# Mutating a minibinder against a Rhizophagus ubiquitin-like domain-containing protein

The target is a ubiquitin-like domain-containing protein from Rhizophagus, or possibly one domain of it.

Target sequence: MDDNNITINCLIIPIGKLMNIPCIKVMQSITIGRSRGYSELKTAIQSRLGVPFNQIPLKICIIQVGSTIEREMDMHEDFIDIFDEEPKAEHFHFTVYPK

Starting binder sequence: GKEEIIKEIKDRIKELEGIEGDEKVKEAVKEAKKLLNKMLEVLKKGKEERDIKILIQAYIKFLQKFMASKQEAVQKILERVMEILVLVFAFIES

A model of the two together, with the target as the first chain:
């Protein structure tokens, strides 16, 4: 296991410009460096969405652990700031909205 | 239109009622039906931002409860609910 990486689950909210994304793309599991943050996550999500959705401006929110309460992810936050321990595979950690 | 989406939601509820399985499957059907009925309520009351947020929160709660299940029947239920959610959001945004 690469100890520099985390695997996070993202829920893409299919509203607005994202309303026509295929159903299979709504849930995205992304493995990414733990020292990465907002910019890299946004790019990874855009890559997963693909054309024509990959140019849509996105807003990323953090789901509070064990909750449905969200807060907007700050563009300067990295995953080390957000996660005190390894993210659990059975949870969603982020929601993604069209901006 | 609205009437077509309401029919789709009601048809999906009937479809889910036909799914058989163990206690986890039965729980997933029950919770999926609650979410689909909430979608009907939102469609009847209009397209307020508060109603959309409540629906998203209910959807997150539903997924967090069942997303890790390995059972094919549960995964099918998740997929069938997701398909309807996409249609509802597309209508609300139109």
């Amino acid at each position: 296991m690469d100890d520099n990486n985390i695997t996070i689950n993202c829920l893409i909210i299919p509203i607005g410009k994202l309303m026509n994304i295929p159903c299979i793309k709504v849930m995205q599991s992304i493995t990414i460096g733990r020292s990465r943050g907002y910019s890299e996550l946004k790019t990874a999500i855009q890559s997963r969405l693909g054309v024509p959705f990959n140019q849509i401006p996105l807003k990323i929110c953090i789901i509070q652990v064990g909750s449905t309460i969200e807060r907007e992810m700050d563009m300067h936050e990295d995953f080390i700031d957000i996660f005190d321990e390894e993210p659990k595979a059975e949870h969603f950690h982020f929601t993604v909205y069209p901006k | 239109g609205k009437e077509e989406i309401i029919k789709e939601i009601k048809d999906r509820i009937k479809e889910l009622e036909g799914i058989e399985g163990d206690e986890k499957v039965k729980e997933a059907v029950k919770e999926a039906k609650k979410l689909l009925n909430k979608m009907l309520e939102v469609l009847k009351k209009g397209k307020e931002e508060r109603d959309i947020k409540i629906l998203i929160q209910a959807y997150i709660k539903f997924l967090q409860k069942f997303m890790a299940s390995k059972q094919e029947a549960v995964q099918k239920i998740l997929e069938r609910v997701m398909e309807i959610l996409v249609l509802v959001f597309a209508f609300i945004e139109s």

Every statement about binding here rests on a prediction, with structures and outcomes alike computed rather than measured.

## Helix 3, helix 4 and the loop between them

Mutant 1 changes the binder from I to T at position 56 and from E to R at position 93. I56, on helix 3, rests against target I13 and Y97, while E93, on helix 4, lies against target I15 and G16. The pair is predicted to weaken binding, so the starting binder remains the parent sequence, the one on which further mutations are made. No reliable bound structure emerges. Threonine may cover the nonpolar patch poorly, but the charge reversal could matter as much.

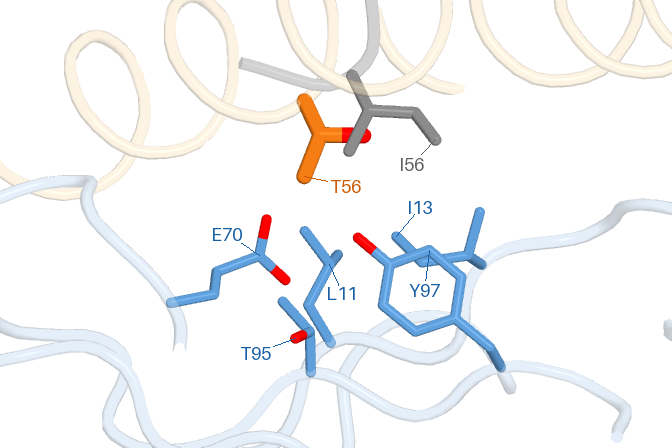
I to T at binder position 56, with the old side chain in gray, the new one in orange, and target residues including I13 and Y97 in blue. Each close-up shows one of several predicted models, with close polar atoms joined by dashes; some don't hold up in repeat predictions, and the text doesn't count them.

Mutant 2 combines M to Q at position 67 with E to P at position 79. The binder's loop residue M67 nestles against target E90, H91 and F92, whereas E79 on helix 4 has no consistent partner. This mutant is predicted to bind more weakly and is dropped. Its placement on the target is uncertain. A polar amide may suit the aromatic rings less than methionine does, and proline may disturb the helix.

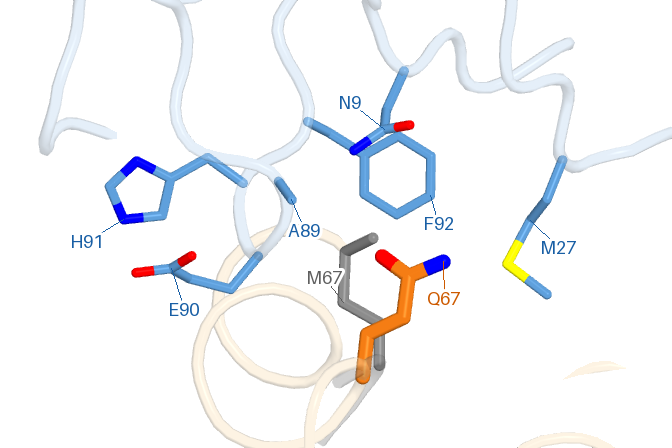
M to Q at binder position 67, beside target E90, H91 and F92.

Mutant 3 alters helix 3, with Y to L at position 59 and Q to S at position 64. Y59 contacts target L11, and Q64 hydrogen-bonds to the backbone of target S67. Together the mutations are predicted to strengthen binding, and both enter the parent sequence. Binder L59 still meets target L11, S64 only grazes target E90 and F92, and binder M67 loses target H91. The contacts do not readily explain the gain, though leucine may fit against L11 more easily than a bulky tyrosine.

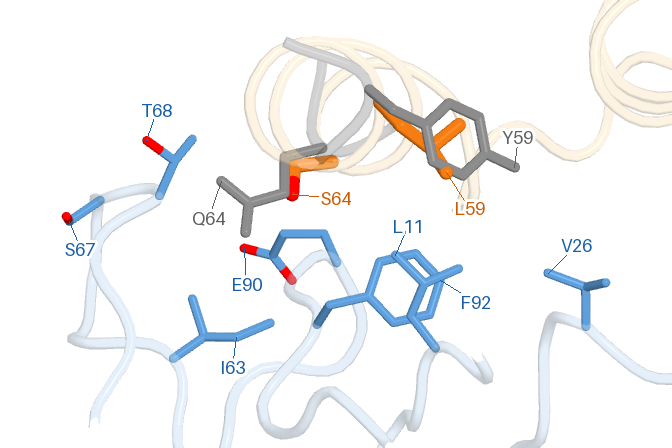
Y to L at binder position 59 and Q to S at position 64, with target L11, S67, E90 and F92.

Mutant 4 carries I to R at position 60 and E to D at position 83. I60 sits against target I63 and T68, and E83 brushes target C23. Predicted binding is much weaker, and the parent sequence stands. There is no dependable structure to inspect, but placing a long, charged arginine at a largely nonpolar contact is a plausible cost.

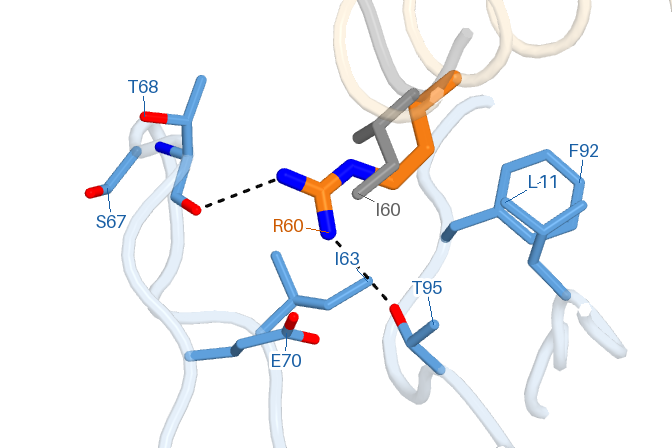
I to R at binder position 60, among target L11, I63, T68 and T95.

Mutant 5 removes acidic groups from helix 4: E to Q at position 79 and E to Q at position 93. E79 lightly touches target C23, and E93 leans on target I15. The change is predicted to weaken binding and is not kept. Binder Q93 retains I15, while Q79 has no lasting contact. Since glutamine nearly preserves glutamate's shape, the lost negative charge may be responsible, although neither glutamate shows a salt bridge to the target.

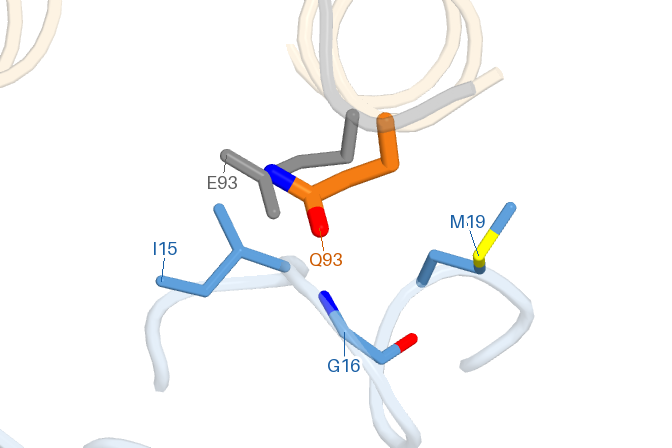
E to Q at binder position 93, near target I15, G16 and M19.

## Around the target loops at T68 and E90

Mutant 6 introduces Q to N at position 57 and A to K at position 58. Q57 lies against target T68, while A58 makes no regular contact. Binding is predicted to weaken, so neither mutation stays. Binder N57 still reaches T68 and K58 finds no steady partner, but binder I56 loses target Y97. A small shift of helix 3 may be the cause.

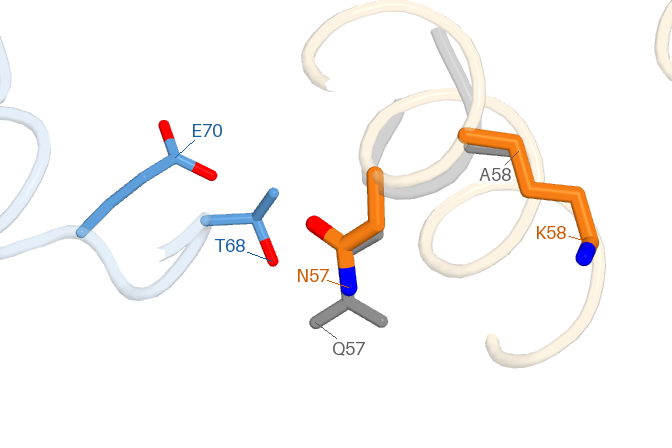
Q to N at binder position 57 and A to K at position 58, with target T68 and E70.

Mutant 7 pairs Q to D at position 57 with A to M at position 68. Q57 touches target T68, and the binder's loop residue A68 has no stable contact in this parent sequence. The mutant is predicted to bind far more tightly and becomes the parent sequence. Binder M68 reaches target A89 and E90, and binder M67 regains target H91. D57 keeps T68 but sits near the like charge of target E70. Fuller packing by the loop seems the likelier source of the gain, though neither mutation is tested alone.

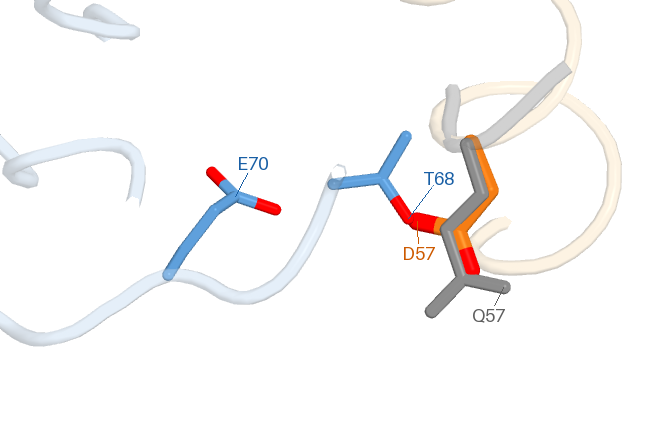
Q to D at binder position 57, beside target T68 and E70.

Mutant 8 has D to V at position 57 and M to L at position 67. D57 contacts target T68 near E70, and M67 spans target N9, E90, H91 and F92. The mutations are predicted to weaken binding sharply and are discarded. The complex cannot be modelled with confidence. Any relief of charge repulsion seems outweighed, perhaps by valine's poor fit in helices or by leucine's branched shape.

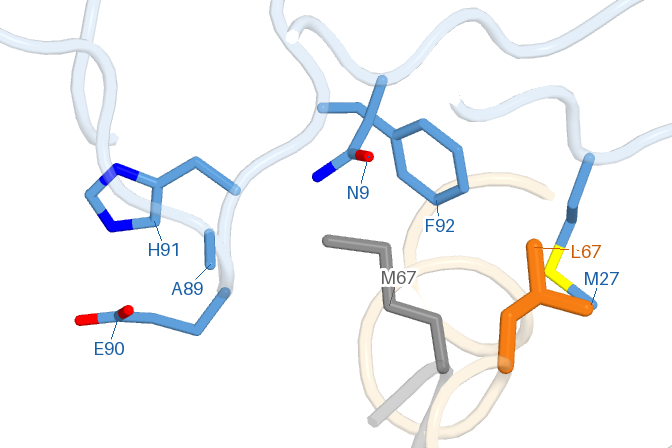
M to L at binder position 67, overlaid on the parent's pose, with target N9, E90, H91 and F92.

## The target surfaces around I15 and F92

Mutant 9 makes E to W at position 83 and A to I at position 90, both on helix 4. E83 skims target C23, and A90 sits against target M19. Much weaker binding is predicted, leaving the parent sequence unchanged. No trustworthy arrangement of the chains is found. Both side chains grow, so crowding is a reasonable guess.

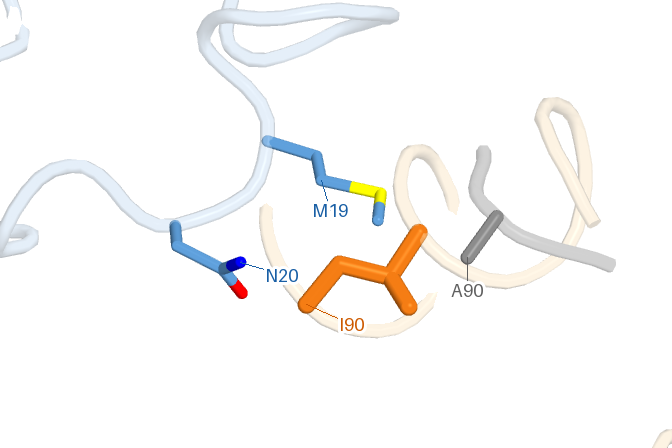
A to I at binder position 90, with target M19 and N20.

Mutant 10 trims nonpolar residues, with I to V at position 52 and F to L at position 89. I52 just reaches target I15, while F89 covers target P14 and I15. This mutant is predicted to bind far more weakly and is set aside. Binder V52 has no steady contact, although L89 still meets both P14 and I15. The smaller side chains probably bury less of this hydrophobic loop, and leucine lacks the flat aromatic face that pairs well with proline.

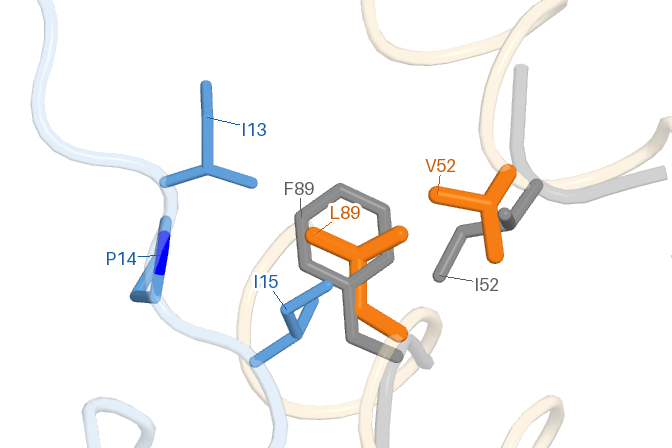
F to L at binder position 89 and I to V at position 52, with target I13, P14 and I15.

Mutant 11 brings L to I at position 63 and M to L at position 67. L63 rests on target M27 and F92, and M67 on target N9, E90, H91 and F92. Predicted binding falls steeply, and the parent sequence is retained. The new residues keep the same partners, so the contacts leave the loss unexplained. Altered branching may spoil the fit around F92.

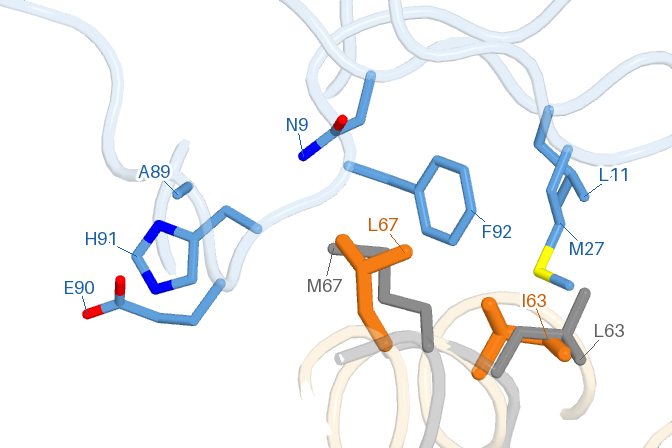
M to L at binder position 67 and L to I at position 63, with target N9, M27, H91 and F92.

Mutant 12 joins K to Q at position 61 with E to Y at position 93. K61 lies along target T68, while E93 touches target I15 and hydrogen-bonds to the backbone of target G16. The pair is predicted to weaken binding greatly and is not adopted. The bound geometry is unresolved, but tyrosine may be unable to reproduce the carboxylate's backbone bond.

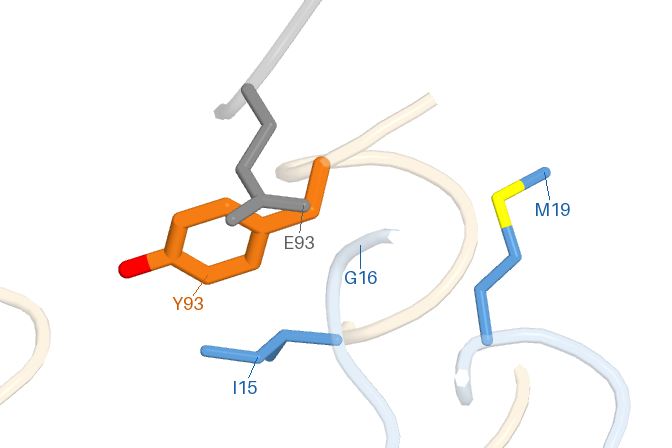
E to Y at binder position 93, near target I15, G16 and M19.

Mutant 13 contains I to L at position 56 and M to L at position 67. I56 presses on target I13 and Y97, and M67 on target N9 and E90 through F92. It is predicted to bind much more weakly, and the parent sequence stays. Binder L56 only brushes target L11, I13, E70 and Y97, and L67 misses target H91. Binder K61 also loses target T68, and D57 is no longer close to target E70. Even an isomer of isoleucine may change how helix 3 sits, though the loop mutation could contribute.

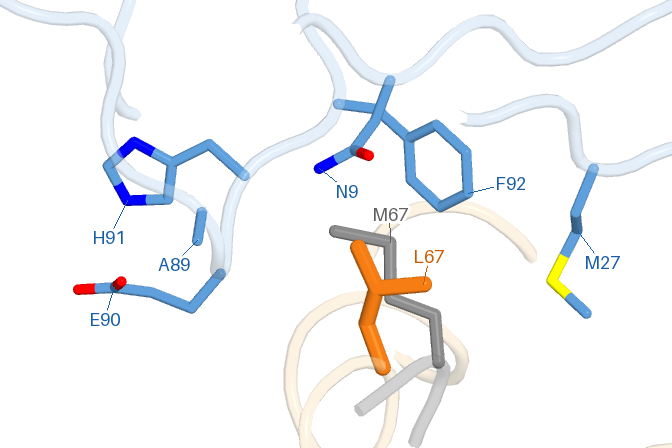
M to L at binder position 67, among target N9, M27, E90, H91 and F92.

## Target C23 and the backbone at G16 and A89

Mutant 14 has M to D at position 82 and E to W at position 93. M82 contacts target C23 and V26, and E93 engages target I15 and the G16 backbone. A large loss of binding is predicted, so both are dropped. No convincing complex is obtained. Aspartate may pay heavily for shedding water at a nonpolar site, and tryptophan cannot accept a hydrogen bond as glutamate does.

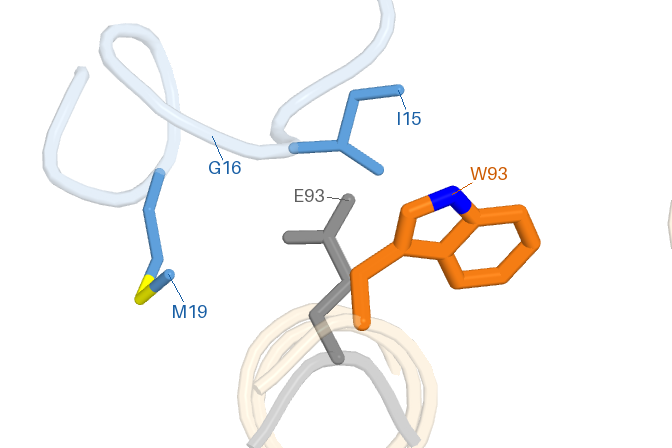
E to W at binder position 93, overlaid on the parent's pose, with target I15, G16 and M19.

Mutant 15 has M to H at position 68 and M to H at position 82. M68 lies against target A89 and E90, and M82 against target C23 and V26. These mutations are predicted to strengthen binding greatly, and both join the parent sequence. Binder H68 hydrogen-bonds to the backbone of target A89, while H82 bonds to the backbone of target I21 and rests against P14 and C23. Binder S64, E79 and F89 now pack against target F92, C23 and I13 respectively, although binder M67 loses target E90. Histidine probably helps by offering a compact ring that can also satisfy exposed backbone groups, but the share of each position is unknown.

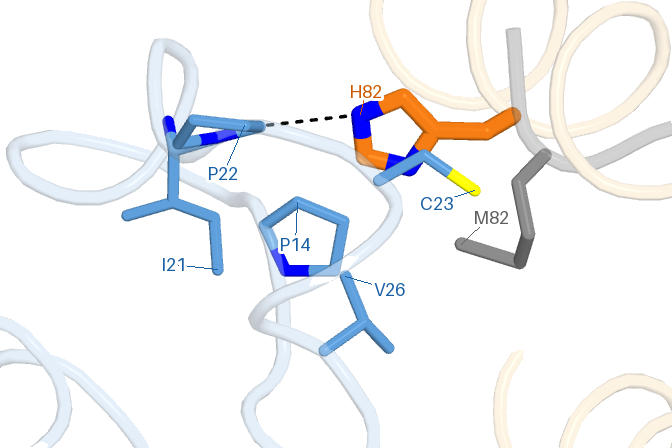
M to H at binder position 82, with target P14, I21, C23 and V26.

Mutant 16 combines K to Y at position 61 with E to R at position 93. K61 touches target T68, and E93 holds target I15 and the G16 backbone. Binding is predicted to be far weaker, and the parent sequence is kept. The binder's placement is unreliable. Arginine's side chain cannot stand in as a hydrogen-bond acceptor, which may matter alongside the added bulk at position 61.

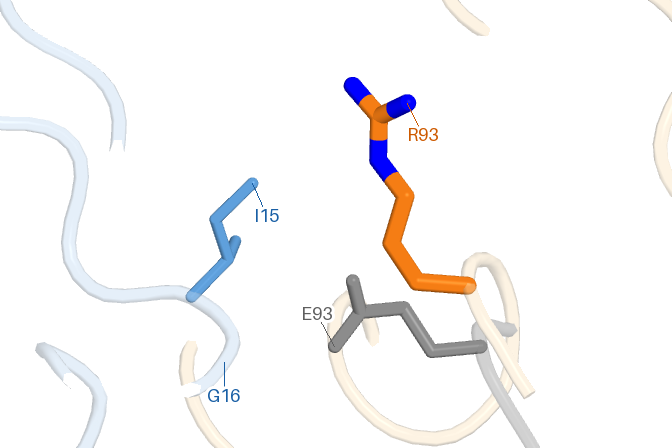
E to R at binder position 93, beside target I15 and G16.

Mutant 17 makes K to Q at position 53 and H to F at position 68. K53 forms a salt bridge with target E70 and a hydrogen bond to the backbone of target T68, while H68 bonds to the backbone of target A89. The mutant is predicted to bind much more weakly and is rejected. Binder Q53 merely grazes target E70 and Y97, and F68 spreads over target N9, M27, E90, H91 and F92. Binder I60, L63 and M67 gain target I13, L11 and V26 respectively, but binder I52 loses target I15, I56 loses target I13, and D57 loses a hydrogen bond to target T68. The interface appears to shift, with new packing that fails to repay the lost polar bonds.

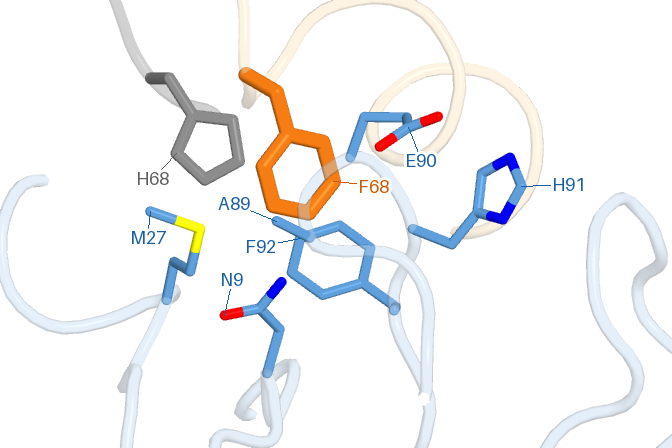
H to F at binder position 68, with target N9, M27, A89, E90, H91 and F92.

Mutant 18 carries A to I at position 90 and E to L at position 93. A90 has only glancing contact with target M19, and E93 meets target I15 and the G16 backbone. The pair is predicted to weaken binding severely and is not carried forward. Without a credible structure the cause is uncertain, but leucine's side chain cannot make the backbone bond, and isoleucine may crowd M19.

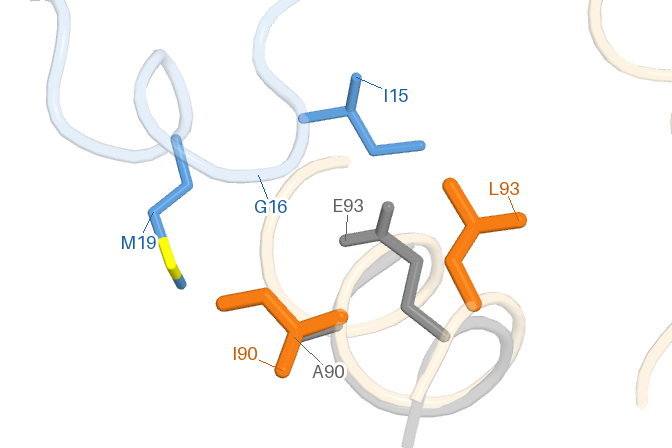
E to L at binder position 93 and A to I at position 90, overlaid on the parent's pose, with target I15, G16 and M19.

## The whole interface

The best design is mutant 15, which inherits mutations from mutants 3 and 7 and differs from the start at D57, L59, S64, H68 and H82. It is predicted to bind far more tightly than the starting binder, with a confidently modelled interface.

Final binder sequence: GKEEIIKEIKDRIKELEGIEGDEKVKEAVKEAKKLLNKMLEVLKKGKEERDIKILIDALIKFLSKFMHSKQEAVQKILERVHEILVLVFAFIES

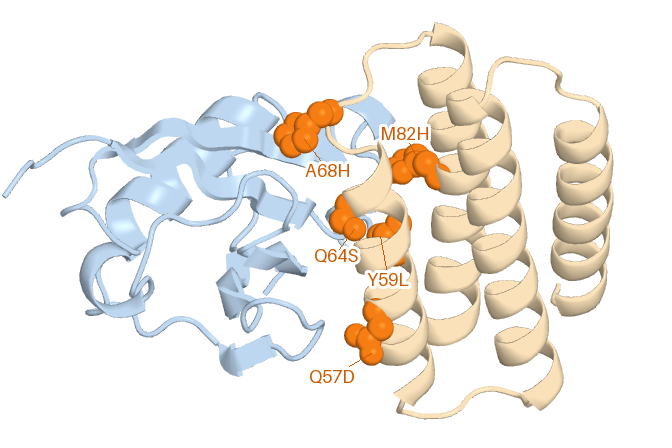
The final complex, with the target in pale blue, the binder in pale orange, and side chains that differ from the start as orange spheres.

Because mutations come in pairs, preferences at single positions are inferences. The predictions favor a closely fitted nonpolar center: binder I56 on target I13 and Y97, L59 on target L11, I60 on target T68 and T95, L63 and a flexible M67 around target F92, and an aromatic F89 over target I13 through I15.

Around that center, they favor side chains that hydrogen-bond to the target backbone: binder H68 to A89, H82 to I21, E93 to G16, and K53 to T68, with K53 also pairing with target E70. Binder D57 adds a hydrogen bond to target T68, and a small serine is accommodated at binder position 64.

The predictions argue against charged residues at binder positions 60 and 82, a bulky isoleucine at 90, phenylalanine at 68, and every tested replacement of M67 or E93. Even conservative nonpolar swaps at positions 56, 63, 67 and 89 accompany large predicted losses, so this target appears to want the shape of each side chain matched as well as its hydrophobicity.